The target is a DUF4185 domain-containing protein from Actinoplanes. Its binding site spans several beta strands, their neighbouring loops and a short stretch of helix, mixing methionines and aromatic residues with acidic side chains.

Target sequence: MGWNTSVLFRQGVTADEAVDDLAITEFSGELVEAGQATGALKPEALYAADPGGWAQVWNPMMDLVMGWEPTDPGTALVVFFSSASSTYGFTLFTDGERIRHYVYADGVAVEDEGTPLPAEAEVPVPSWGPDEDFLWSIITAVTGLRYDAQLRYRVYPV

The starting design is a 66-residue minibinder that lays two helices across this site: LDPSVQKLINVHLRFVAESIEEIRDFAEKEGGSEEGQKQRRELIRDSIIVAIQIVPIILYVARFKQ

Computed backbone of the complex, before any changes:
């Protein structure tokens, strides 16, 4: 159907460390497939993994990731997808400083701060505006990670 | 009201309105089929999630305007 969730990527941080900064919770012992972790079917948890030296924490309710305050050095990327409402955004932090903040709704930029990343110019934009493929291109440009259907995610109840 | 926030509200309200129409259409055309009922339930769930998500999205946008 589309992407309706949020995610925080943090360089050099484990899944447990990233979740601990977001919520009072602990790993449930359950691992789930990527479709559940990045979907909105069971929104009452955080879903986390840390391949390639980047923690990623998926937050379907958006209430924790979107409120995260940068606390340490390194690169962090906050992304949200609302395919149902054609609303998408990302915010890039380097060493605690917000260096890029881009939000678009219905194909129109409603927030556009900082220097555009080179990858923003390299992805074809469909007639309806930037979409999920655009955001995934940004994720890949920043982290080197791609969506991996084989990745298993740790479940943290919230 | 800030123009960015107003745009976000309008886009989410449009989704809700369109979803109500789609739910009605599925009930009329596909209401008895298992696939149609699954699609209807998924649309209702997605609509509820999107309606809830508008709050953190608005707060997120607002926190960066200062």

Every effect described here comes from comparing predicted interfaces, so structures and outcomes alike are computed rather than measured.

The first trial pairs S4W with P56R. In the binder's first helix, S4 hydrogen-bonds to the target's E111 and V110 backbone, while P56 in the second helix rests on target M62. The variant scores level with the start and is set aside. W4 lies against target V110 and R56 against target M62 and D63, so new packing may offset the lost hydrogen bonds.

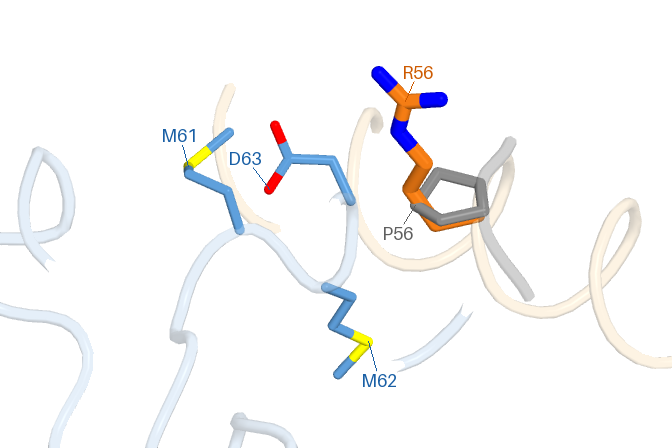
P56R is shown with the old side chain in gray, the new one in orange, and target M61, M62 and D63 in blue. These views use one predicted model apiece and draw its polar contacts as dashes; the text follows the consensus of the predictions, so the two can differ.

Next comes F64T, near the binder's C-terminus, where the ring sits against target F93, R98 and H101. Predicted binding is essentially unchanged. Threonine loses target F93 but hydrogen-bonds to target E111, perhaps an even trade.

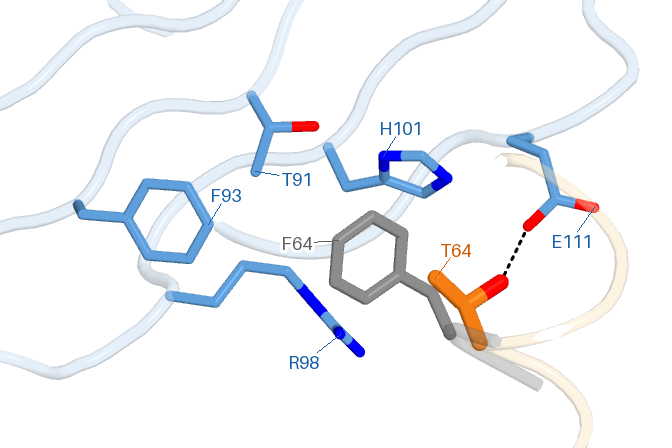
F64T is shown with target F93, R98, H101 and E111.

K7M replaces a first-helix lysine that touches target A105 and V110 and forms a salt bridge with target D106. It scores about the same as the start. Methionine settles against target A105 and V108, and this nonpolar contact may make up for the missing charge pair.

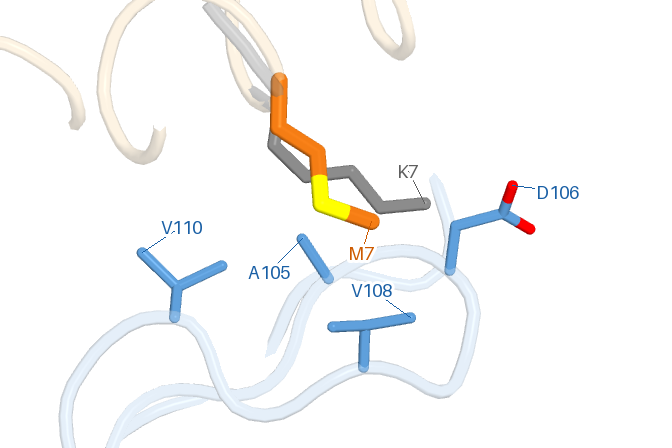
K7M appears beside target A105, D106, V108 and V110.

K65N removes another salt bridge, from the end of the second helix to target E111. Again, predicted binding holds steady. Asparagine hydrogen-bonds to the same glutamate, suggesting that a neutral polar partner is enough.

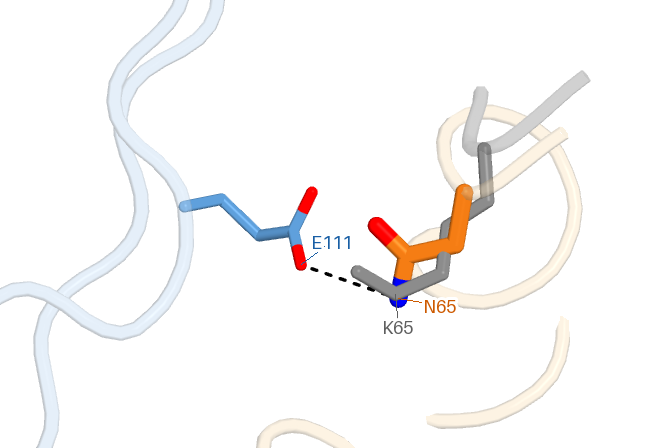
K65N is shown next to target E111.

V61Y and R63L arrive together in the second helix. V61 nestles against target V103 and E111, and R63 hydrogen-bonds to the backbone of target M66 and W68. The pair scores far below the start, and the binder can no longer be placed reliably. Tyrosine may be too large for the valine's space, and leucine cannot make arginine's hydrogen bonds, but either substitution could be responsible.

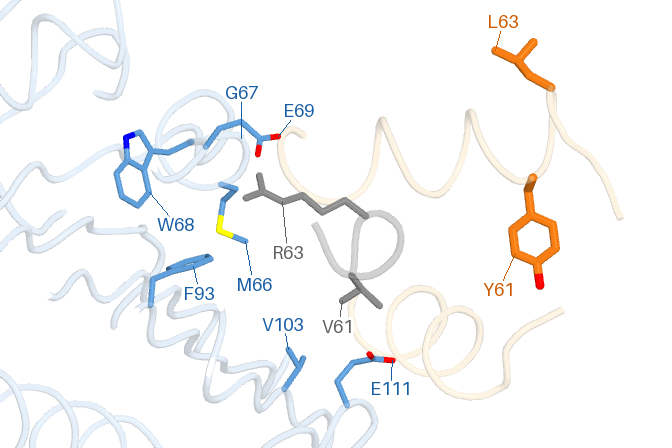
V61Y and R63L are overlaid on the earlier pose, near target M66, W68, V103 and E111.

V50I enlarges a second-helix valine that only grazes target N4, S82 and A84. The result scores on a par with the start, which remains the best design so far. Isoleucine makes fuller contact with target N4 and A84, to no evident benefit.

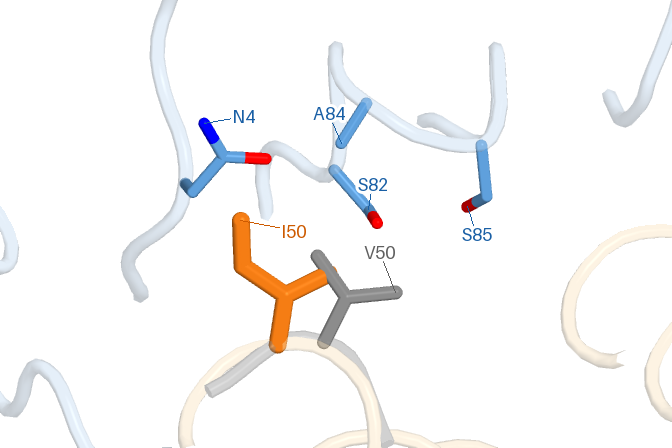
V50I is shown with target N4, S82, A84 and S85.

Y60M changes a second-helix tyrosine that lies among target M66, V78, F80 and H101 and hydrogen-bonds to target T91. This substitution is predicted to strengthen binding and is carried forward. Methionine keeps contact with target M66 and F80, while binder P56 now reaches target D63 and M66. A slimmer, flexible side chain may let the helix settle more comfortably, even without the hydrogen bond.

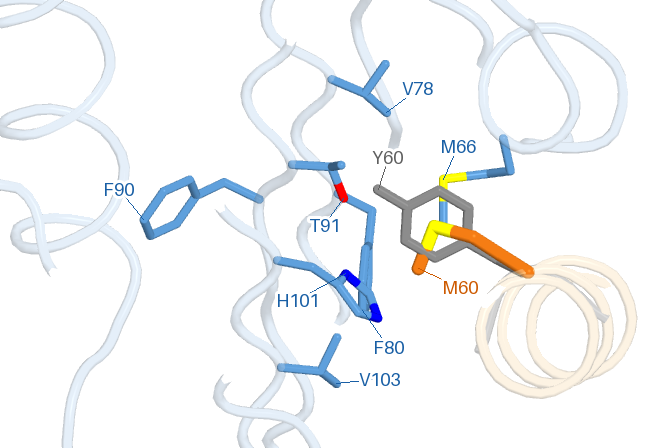
Y60M appears among target M66, V78, F80, T91 and H101.

The next trial combines E18D in the first helix with I54L in the second. Neither original residue touches the target consistently. The pair scores above the best design so far, and both are kept. The new residues make no steady contact either, but binder R45 now meets target L41 and hydrogen-bonds to the backbone of target A40 and L41. The benefit may be indirect, and it cannot be assigned to either substitution alone.

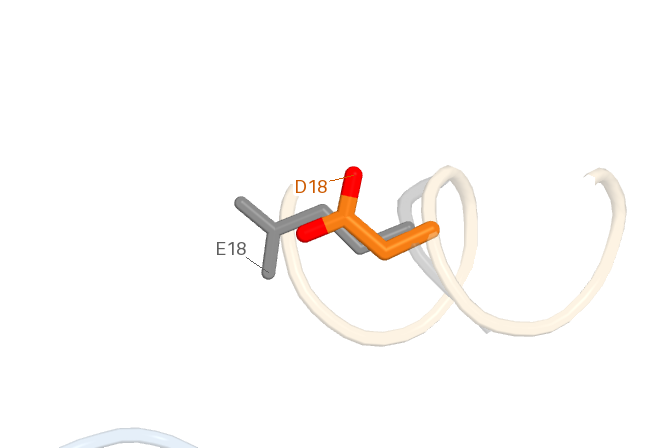
E18D is shown with no target residue close enough to draw.

I52E puts a charge where a second-helix isoleucine leans on target M61. It is predicted to weaken binding. Glutamate still touches that methionine, but binder R45 loses its packing against target L41. A carboxylate is probably a poor partner for the nonpolar methionine side chain.

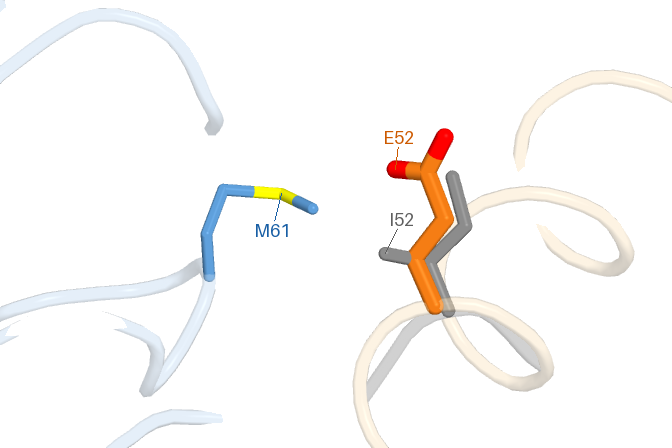
I52E is shown beside target M61.

L8F and R63Q alter both helices. L8 lightly brushes target T87, V103, A105 and V110. R63 now hydrogen-bonds to the target's M66 backbone, touches its G67 and forms a salt bridge with its E69. The variant scores far below the best design so far and yields no dependable binding arrangement. Crowding by phenylalanine and loss of arginine's reach and charge are both plausible causes.

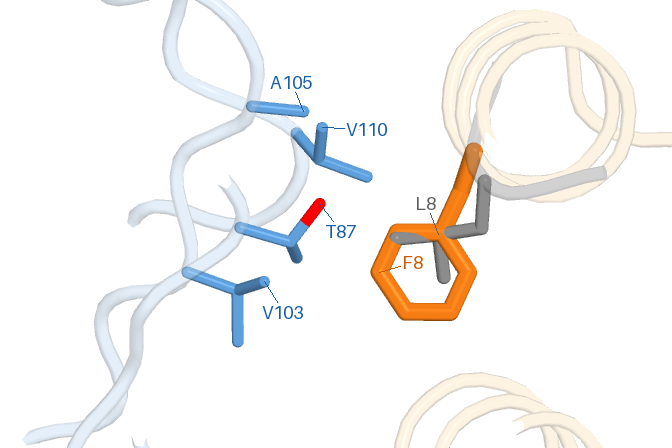
L8F appears with target T87, V103, A105 and V110.

Another trial couples V11N with I57Y. In the first helix, V11 skims target S85, T87, A105 and D106, and in the second, I57 presses against target M62 and F80. Together the substitutions are predicted to weaken binding greatly, leaving the binder's position uncertain. Tyrosine might overfill a nonpolar space, or asparagine might unsettle the first helix.

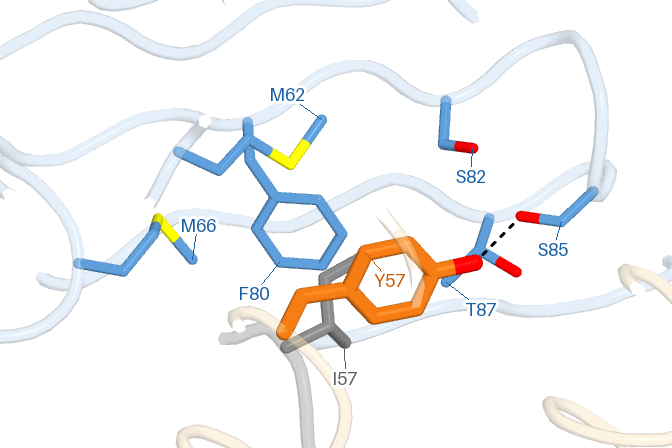
I57Y is shown near target M62, M66, F80 and S82.

M60W revisits the binder's new methionine, which at this point touches target M66, F80 and H101. Tryptophan scores below it. The large ring adds contacts with target V78, F90 and T91, but binder R45 loses some of its hold on target A40 and L41, and the backbone of binder F64 loses a hydrogen bond to target R98. With tyrosine also trailing methionine, a bulky ring here seems to compromise the fit elsewhere.

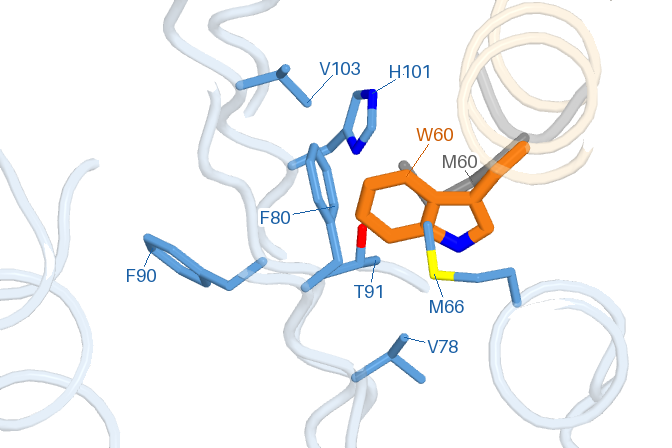
M60W appears among target M66, V78, F80, F90, T91 and H101.

R14K is then tried alongside I52E. R14 in the first helix forms a salt bridge with target D106, and I52 rests on target M61. The combination scores below the best design so far. Lysine does not keep the bridge, E52 stays against target M61, and binder R45 loses its hydrogen bonds to the target backbone. Since I52E is unfavorable alone, the cost of R14K is unclear.

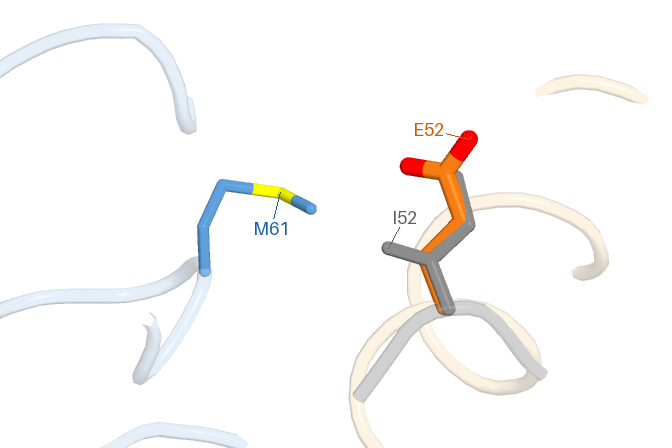
I52E is drawn with target M61.

L13N swaps a first-helix leucine with no lasting target contact for a small polar residue. It scores far above the best design so far and is carried forward. Asparagine makes no steady contact either. Elsewhere, binder Q53 gains packing against target N4 and binder L54 against target S85, while binder H12 lets go of that serine and binder K7 of target A105. The helices may shift a little, but these contacts do not explain so large a gain.

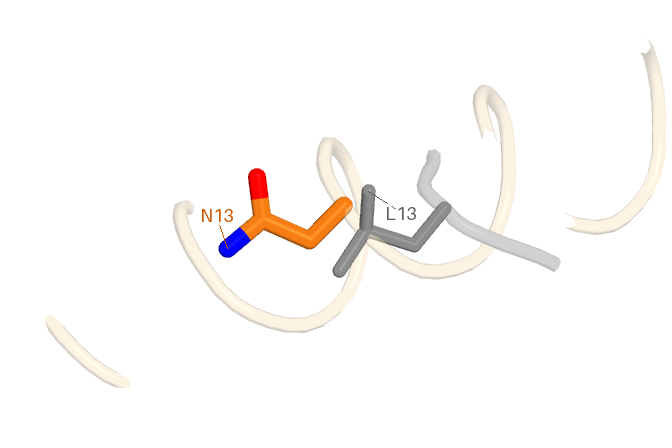
L13N is shown with no target residue within drawing range.

V50L and I52W modify second-helix residues that touch target A84 and M61, respectively. The pair is predicted to weaken binding. Both contacts persist, L50 adds target N4, and binder D46 meets target L41. However, binder R45 loses contacts with target A40 and L41, so the extra bulk may displace this part of the helix.

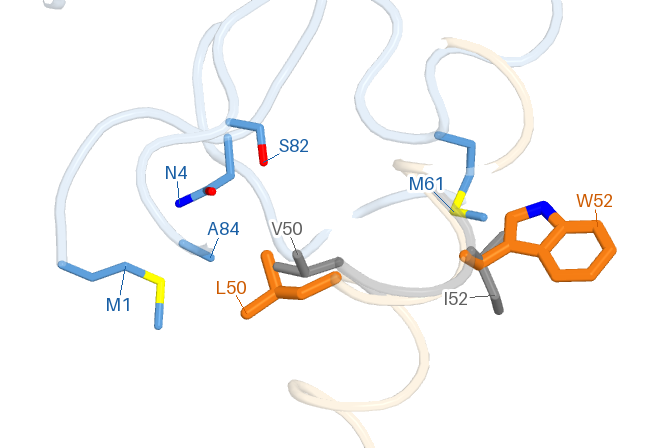
V50L and I52W appear with target N4, M61, S82 and A84.

I49L reshapes a second-helix side chain at the fringe of target A40, P43 and M61. It scores about even with the best design so far and is not retained. Leucine sits closer against target A40 and P43, while binder I52 slips off target M61, and the changes may cancel.

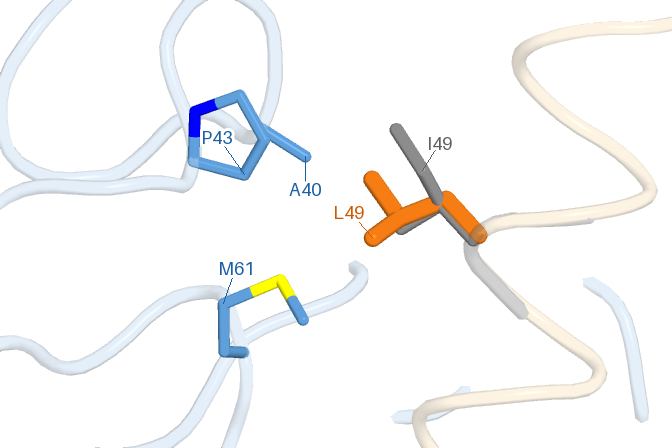
I49L is shown beside target A40, P43 and M61.

V50L is also tried alone, replacing the valine that contacts target A84. It scores below the best design so far, so it needs no help from I52W to be unfavorable. Leucine again adds target N4, and binder R45 again loses contacts with target A40 and L41. Isoleucine is tolerated here in the starting design, so branching near the backbone may matter more than size, though the backgrounds differ.

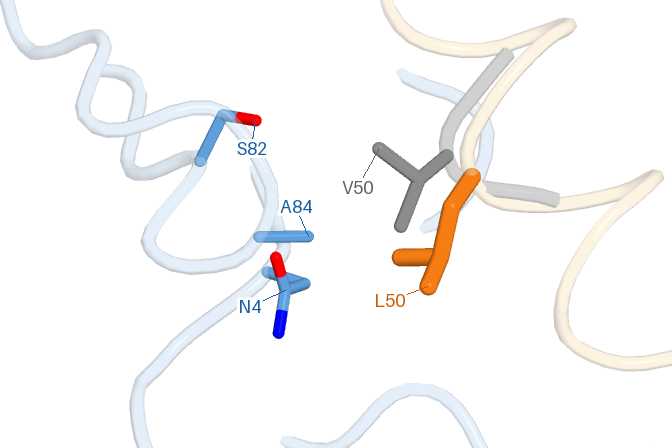
V50L is drawn with target N4, S82 and A84.

Q53L replaces a second-helix glutamine that hydrogen-bonds to the backbone of target N4 and P60 and lies against target N4, M61 and M62. It is predicted to weaken binding sharply, and no reliable complex emerges. Leucine's side chain cannot form hydrogen bonds, which suggests that the glutamine amide anchors this stretch of helix.

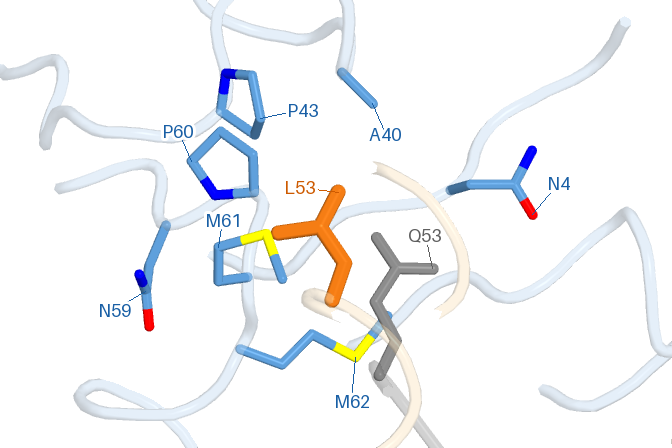
Q53L is overlaid on the earlier pose, near target N4, P60, M61 and M62.

The best design overall carries L13N, E18D, I54L and Y60M. It scores far above the start and has a confidently predicted interface.

Final sequence: LDPSVQKLINVHNRFVADSIEEIRDFAEKEGGSEEGQKQRRELIRDSIIVAIQLVPIILMVARFKQ

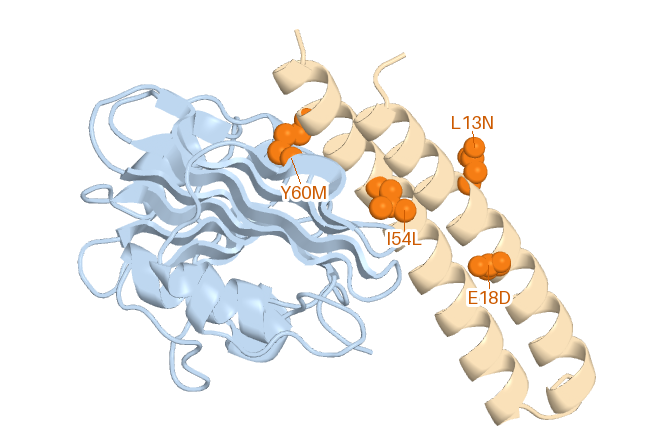
The final complex shows the target in pale blue and the binder in pale orange, with side chains that differ from the start as orange spheres.

Against this target, the predictions favor a second helix with moderately sized nonpolar side chains around a polar anchor. Binder I52, I57 and M60 cover target M61, M62, M66 and F80, while binder Q53 hydrogen-bonds to the target backbone. On either side, binder R45 and R63 reach further backbone groups, and loosened R45 contacts repeatedly accompany weaker predicted binding. Binder K7, R14 and K65 meet the acidic edge formed by target D106, E111 and E113, although either lysine can give way to a suitable neutral residue. Away from direct contact, asparagine is strongly favored over leucine at binder position 13, and D18 and L54 are favored as a pair.

The predictions argue against a large aromatic at binder position 60, glutamate at 52, and leucine at 50 or 53. They also disfavor aromatics at 8, 57 or 61 and replacing R63, though that evidence comes only from paired substitutions. Side chains that fit their space and preserve the hydrogen bonds to the target backbone tend to fare better than those that simply touch more of the surface.